# Side-chain replacements in a minibinder against a Pedobacter DUF6266 protein

The target is a DUF6266 family protein from an unclassified Pedobacter, and the sequence used here may represent a single domain. The binding site is a mainly helical surface where aromatic and aliphatic side chains lie among polar and charged ones, bordered by loops that carry several basic residues.

Target sequence: MGKFSNGIFGNFYGKIGNVVGSSWRGIDYLKSLPKINKNRVPTQAQVEQQHRFALMTDFLAPLRPLLDVGYKNQAKKATAYNVALSENIKNAITGNYPQFLVDFPALSLSSGVLLLPTNLAVAAAAELKVDFSWTDNSGKGKSLKTDNVFTLAFCPELDEVEYTLSEATRENGSLSMTLPAEWDGKEVETYLFMASANGKEVTRTYYGGRITVTA

The binder is a 68-residue miniprotein that meets this site with two helices and the loop between them.

Starting binder sequence: GLDLSGKTRAELEHMAKLYRNQIQTFKEFMAAQEKHPPGPDALFSREESAEFGQYLLEEHEEIMEALQ

Predicted structure:
């Protein structure tokens, strides 16, 4: 039996809700599953996969709204979230058991062949801002001026996320995220992808790099 | 088993919430596998899925006991 890593959630907020005692529907569902063979112990490879699942699930959980857009076209046999989870477990974990870590440059919030804009860049700006900029390349491939922009900033030290959903379009050429005051001086991982207005096409995920937040 | 020594109540409550989310996520994964049996590249076989589900339940129960 492997130990689940405490790495990314030690200070995760309790503000989403409290521990509500008593029964919870997910627990009841799993208790109804067929009994396992208690004489069998998991192999090391199985323990490692269990830890990868837990790490990525905890990381991606607050990102469901982004993933539902970014993996919509992959949601044939499984939900968009489950497809995203499987892909990032395979491709976006680094390190060795028991110290697996999210591989931030490899993280994928979206899967598709819509073109990203050109001259993508991300920079810290005063007043707690992260500024994304790009050149509108609508007309190339299936790209359109109306393609919606989705961004993520993740603060590993605080284990907190901020994201935007459709607050800019490809033709706007820029988007500014204002981050919480508590993030002043912290490093954040930055990401952008785009999706067509009808949701049928998405870009791959642009990794903007690690940026220090400045008040 | 989890190492729960030294955890504050707030930390235990946070851990419990994470495990409940893992349990809910895994339930969705299992439901998809019932419709489309796992291939050789799947994250878990059916037997591994049942074992992991039991593991998640046991870990969550340990946290809830510590919160009493």

All structures and binding effects described here come from computation, and none has been measured in the laboratory. Each mutant is made from the running best and compared with it. Residues belong to the binder unless identified as the target's.

## 1. Gln22→Arg

The replacement Gln22→Arg, in helix 1, is predicted to stabilize the complex greatly. Gln22 lies against target Ala54 and Thr57 and hydrogen-bonds to target Asp58. Arginine keeps the alanine contact and forms a salt bridge with the aspartate. Pairing a positive guanidinium group with this carboxylate probably accounts for the gain, which comes despite the loss of a salt bridge between Glu58 and target Lys38. This mutant becomes the running best.

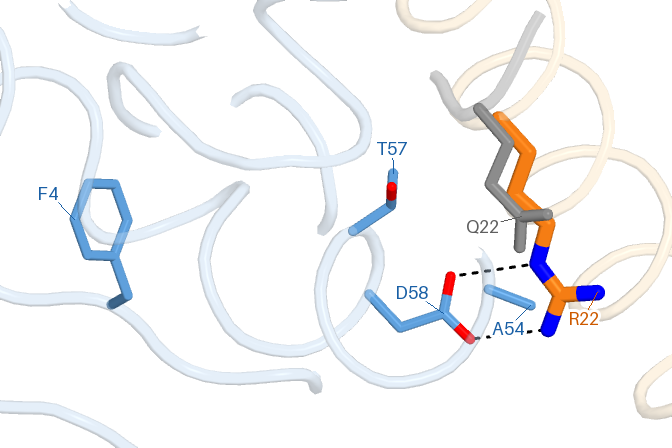
Gln22→Arg is shown with the old side chain in gray, the new one in orange, and target Phe4, Ala54, Thr57 and Asp58 in blue. Throughout, dashed lines are the polar contacts of just the one model drawn; the discussion ignores those that don't recur across predictions.

## 2. Lys17→Arg

With Lys17→Arg, also in helix 1, predicted binding is essentially unchanged. Lysine only grazes target Phe9, and arginine makes similarly faint contact with target Ile16. Neither hydrophobic neighbor offers a partner for a positive charge, which may explain why the two basic residues are interchangeable. Lys17 stays.

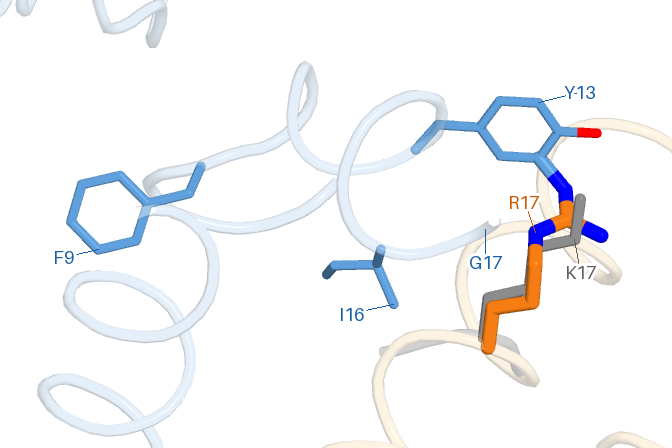
Lys17→Arg is shown with target Phe9, Tyr13, Ile16 and Gly17.

## 3. Arg22→Asn

Arg22→Asn gives a far poorer predicted binder. Arginine touches target Ala54 and pairs with target Asp58, whereas the mutant cannot be placed reliably on the target, so its contacts are unknown. Asparagine is short and neutral, making loss of the salt bridge a likely cause. Arg22 is retained.

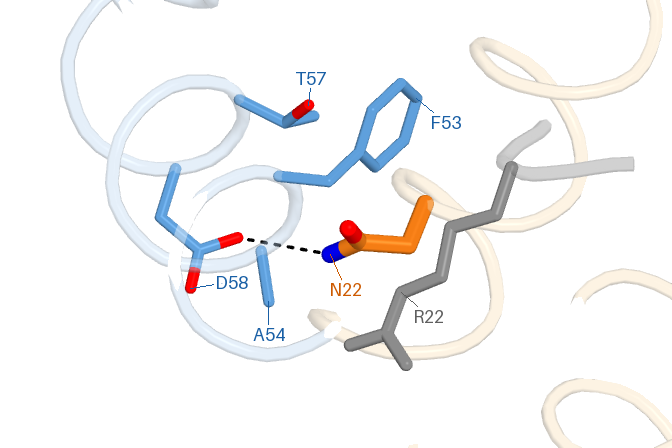
Arg22→Asn appears with target Phe53, Ala54, Thr57 and Asp58.

## 4. Thr25→Ala

The helix 1 mutant Thr25→Ala ranks higher and becomes the running best. Threonine sits against target Phe53, Thr57 and Tyr81. Alanine retains the aromatic contacts, and its backbone hydrogen-bonds to target Asn82. The binder also shifts, bringing Asn21 to target Ala61 and Ala32 to target Ala78, while Arg20 leaves target Ser23 and Trp24, and Ile23 leaves target Gly26. A small residue that favors helix formation may seat against the aromatic rings more easily than branched, polar threonine.

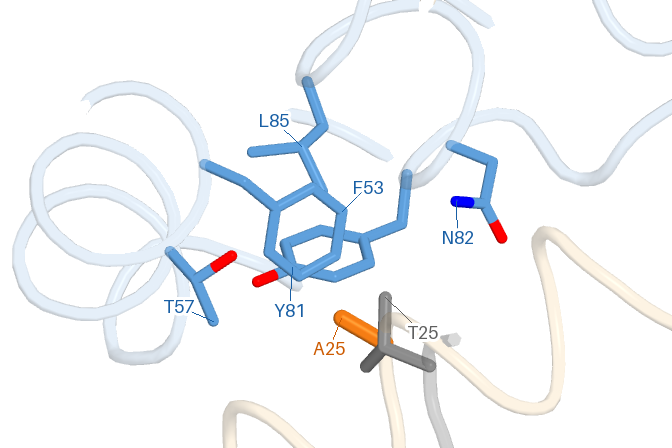
Thr25→Ala is drawn among target Phe53, Thr57, Tyr81, Asn82 and Leu85.

## 5. Arg22→Ser

Arg22→Ser is predicted to destabilize the complex severely. In the running best, arginine rests on target Ala54 and Thr57 and forms its salt bridge with target Asp58. In a shifted pose, serine merely brushes these residues and target Phe53. Together with the glutamine and asparagine variants, this suggests that polarity alone is insufficient and that the position benefits from reach combined with positive charge. The replacement is discarded.

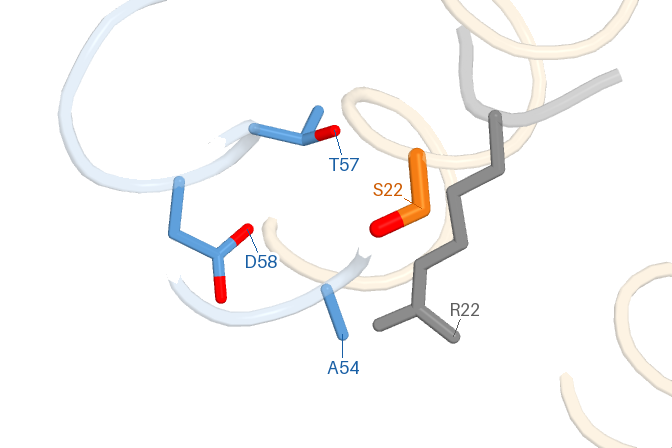
Arg22→Ser is shown with target Ala54, Thr57 and Asp58.

## 6. Phe26→Met and Phe29→Ile

When Phe26→Met and Phe29→Ile are made together in helix 1, predicted binding is stronger. Met26 preserves the contact of Phe26 with target Phe53. Ile29 now meets the same ring, where Phe29 had made a backbone hydrogen bond to target Asn82. As the binder moves, Lys27 and Leu57 reach target Tyr29, and Asp41 gains a backbone hydrogen bond to target Lys90. Ala25 loses target Tyr81, and Phe44 loses target Gln50.

Aliphatic side chains may fit around target Phe53 more readily than bulky rings, but neither replacement can be credited alone. Both are carried forward.

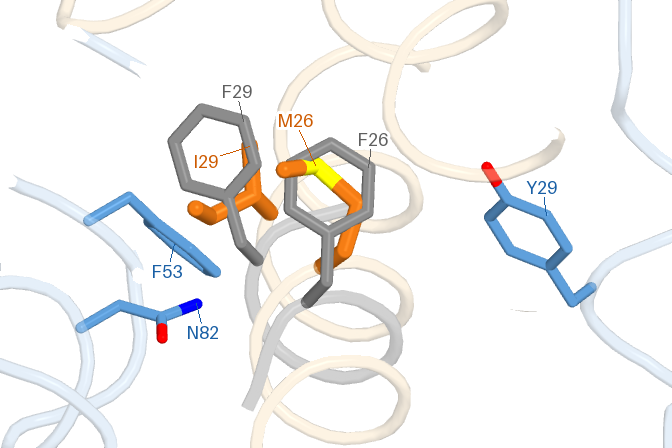
Phe26→Met and Phe29→Ile appear with target Tyr29, Phe53 and Asn82.

## 7. Asn21→Tyr and Asp41→Asn

The mutant combining Asn21→Tyr in helix 1 with Asp41→Asn in the loop ranks about level with the running best. Tyrosine extends the contact at position 21 from target Ala61 to Pro62, although Met30 and Leu57 slip away from target Tyr29. Asn41 keeps the backbone hydrogen bond to target Lys90, which need not depend on side-chain charge. Gains and losses may offset each other, and neither replacement is kept.

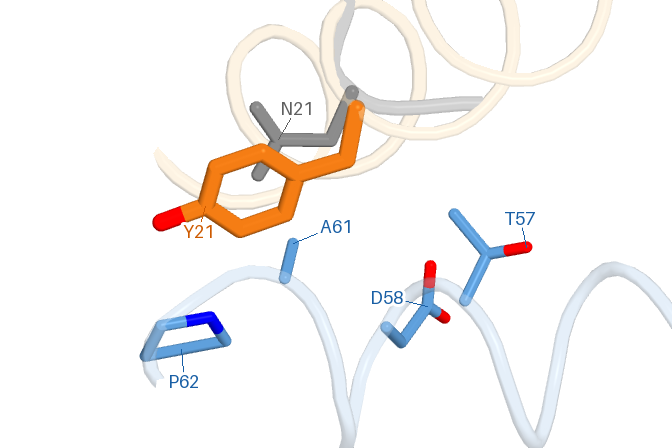
Asn21→Tyr is shown with target Thr57, Asp58, Ala61 and Pro62.

## 8. Lys27→Tyr

Lys27→Tyr, in helix 1, makes no appreciable difference to predicted binding. Lysine contacts target Tyr29, and tyrosine adds target Arg25 and Gly26. The accompanying shift gives Arg20 and Ile23 new contacts but separates Met30, Ala32 and Ala50 from target Leu33, Ala78 and Pro34, respectively. The ring appears to redistribute packing without improving it, and Lys27 remains.

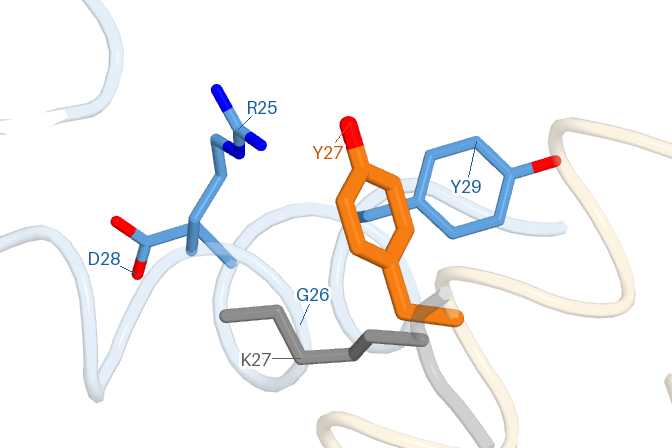
Lys27→Tyr is drawn with target Arg25, Gly26, Asp28 and Tyr29.

## 9. Ala50→Leu

In helix 2, Ala50→Leu yields an equally good predicted binder. Alanine touches target Pro34, whereas leucine lies against the adjacent target Leu33, and Met30 and Leu57 lose target Tyr29. The added bulk seems only to exchange one hydrophobic contact for another. The running best is unchanged.

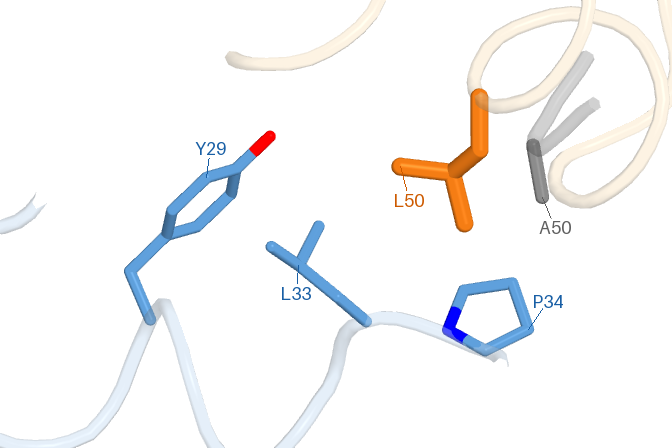
Ala50→Leu appears with target Tyr29, Leu33 and Pro34.

## 10. Leu18→Asn and Ala31→Lys

Together, Leu18→Asn and Ala31→Lys in helix 1 are predicted neither to stabilize nor to destabilize the complex. Asn18 lies against target Asp58 as leucine does, and position 31 has no persistent target contact with either side chain. Met30 loses target Tyr29 and Leu57 loses target Leu30, without evident cost. A hydrophobic residue seems unnecessary beside the aspartate, but neither replacement is adopted.

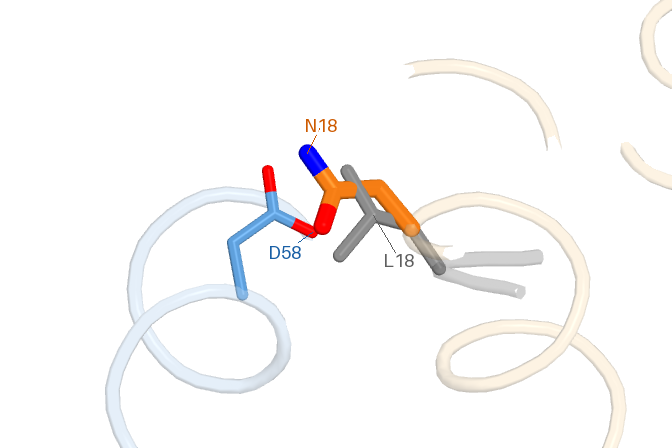
Leu18→Asn is shown with target Asp58.

## 11. Ile29→Asn

The Ile29→Asn mutant is expected to bind about as well as the running best. The isoleucine contact with target Phe53 gives way to a glancing one with target Asn82. Phe44 regains target Gln50, while Lys27 and Met30 lose target Tyr29. Packing by Ile29 thus appears dispensable, and the gain in mutant 6 may owe more to Met26 or to removal of the ring at position 29. Ile29 is nevertheless retained.

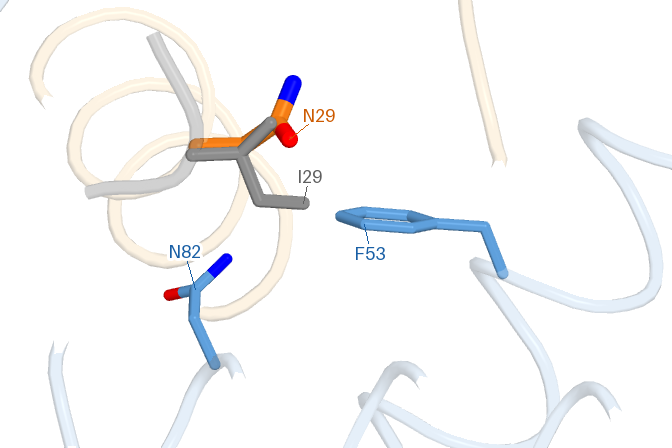
Ile29→Asn is drawn with target Phe53 and Asn82.

## 12. Leu18→Lys and Leu57→Met

Pairing Leu18→Lys in helix 1 with Leu57→Met in helix 2 leaves the ranking much as it was. Lys18 stays against target Asp58 and adds a salt bridge to target Asp159. Position 57 moves from target Tyr29 and Leu30 to target Phe9 and Phe12. The new ion pair may scarcely repay the cost of shedding water, or the two replacements may cancel. Neither is carried forward.

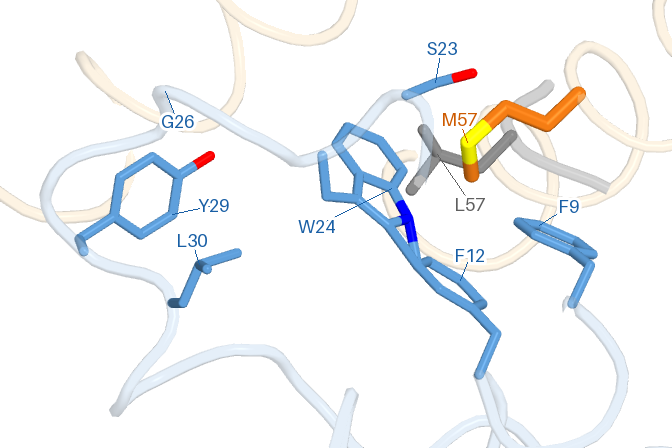
Leu57→Met is shown with target residues including Phe9, Phe12, Tyr29 and Leu30.

## 13. Gln68→Met

Predicted binding is about the same after Gln68→Met at the C-terminus. Neither side chain engages the target consistently, so the added hydrophobicity presumably has nothing to act on. A shift in pose separates Leu57 from target Tyr29 with no apparent penalty. Gln68 stays.

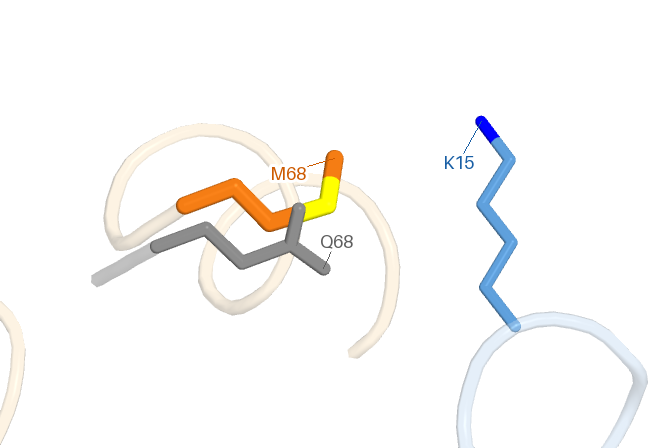
Gln68→Met appears with target Lys15.

## 14. Phe44→Ile

With Phe44→Ile in the loop, the design is expected to be a weaker binder. Phenylalanine spans target Gln49 and Phe53, but isoleucine reaches only the latter. The binder shifts, parting Ala25 from target Phe53 and Leu57 from target Tyr29, and breaking the backbone hydrogen bond between Asp41 and target Lys90. The broad ring probably seats the loop in a way that a shorter, branched side chain cannot. Phe44 is kept.

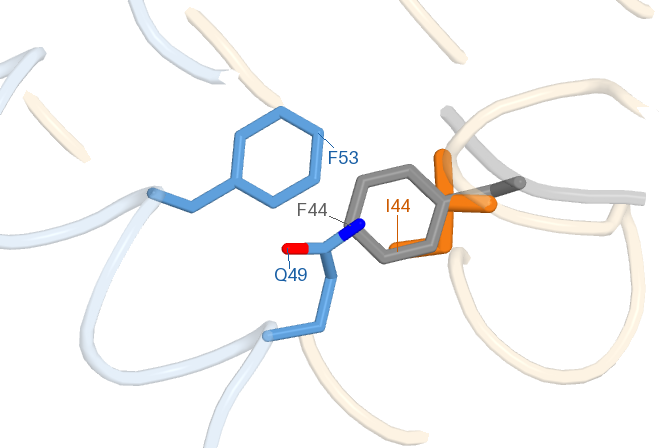
Phe44→Ile is shown with target Gln49 and Phe53.

## 15. Lys27→Met

Lys27→Met ranks alongside the running best and does not displace it. Methionine exchanges the lysine contact with target Tyr29 for target Gly26 and Leu30. Met30 moves from target Leu33 to Leu30, Leu57 moves from target Tyr29 to Lys31, and Ala50 loses target Pro34. As with tyrosine at this position, the surface seems to accept alternative packing arrangements of similar value.

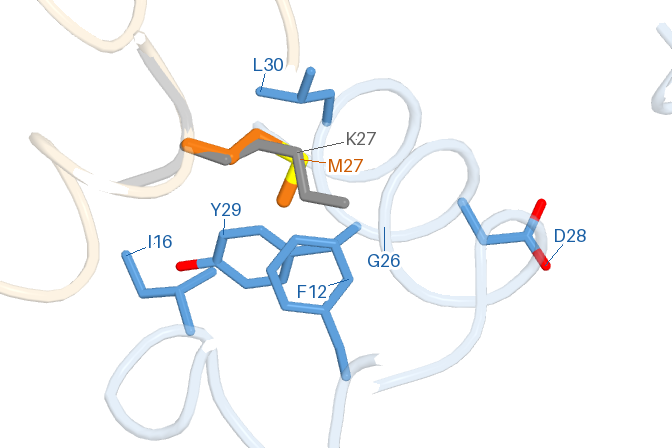
Lys27→Met is drawn with target residues including Gly26, Asp28, Tyr29 and Leu30.

## The final design and what the predictions favor

The best design overall is mutant 6, which carries Gln22→Arg, Thr25→Ala, Phe26→Met and Phe29→Ile. It ranks far higher than the starting design, and its interface is predicted with confidence.

Final binder sequence: GLDLSGKTRAELEHMAKLYRNRIQAMKEIMAAQEKHPPGPDALFSREESAEFGQYLLEEHEEIMEALQ

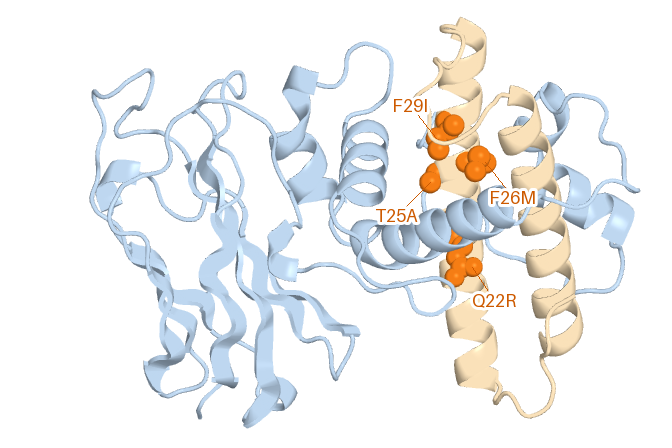
The whole final complex is shown with the target in pale blue, the binder in pale orange, and side chains that differ from the start as orange spheres.

The predictions most clearly favor a long, positively charged side chain at position 22, where arginine pairs with target Asp58. Around target Phe53, they favor small alanine at position 25, an aromatic ring at position 44, and methionine with isoleucine over paired phenylalanines at positions 26 and 29, although position 29 also accepts asparagine. Short neutral residues at position 22 and isoleucine at position 44 are best avoided.

The modelled interface also includes Phe52 against target Phe53, Leu43 against target Ser86 and Ile89, and salt bridges from Glu28, Glu51 and Glu58 to target Arg64, Arg40 and Lys38, respectively, although no mutant alters these binder residues. The replacements tried at positions 17, 18, 21, 27, 31, 41, 50, 57 and 68, some only in pairs, make little difference even when they add a contact. For this target, predicted binding benefits most from charge complementarity at its Asp58 and from side chains sized to fit around its Phe53.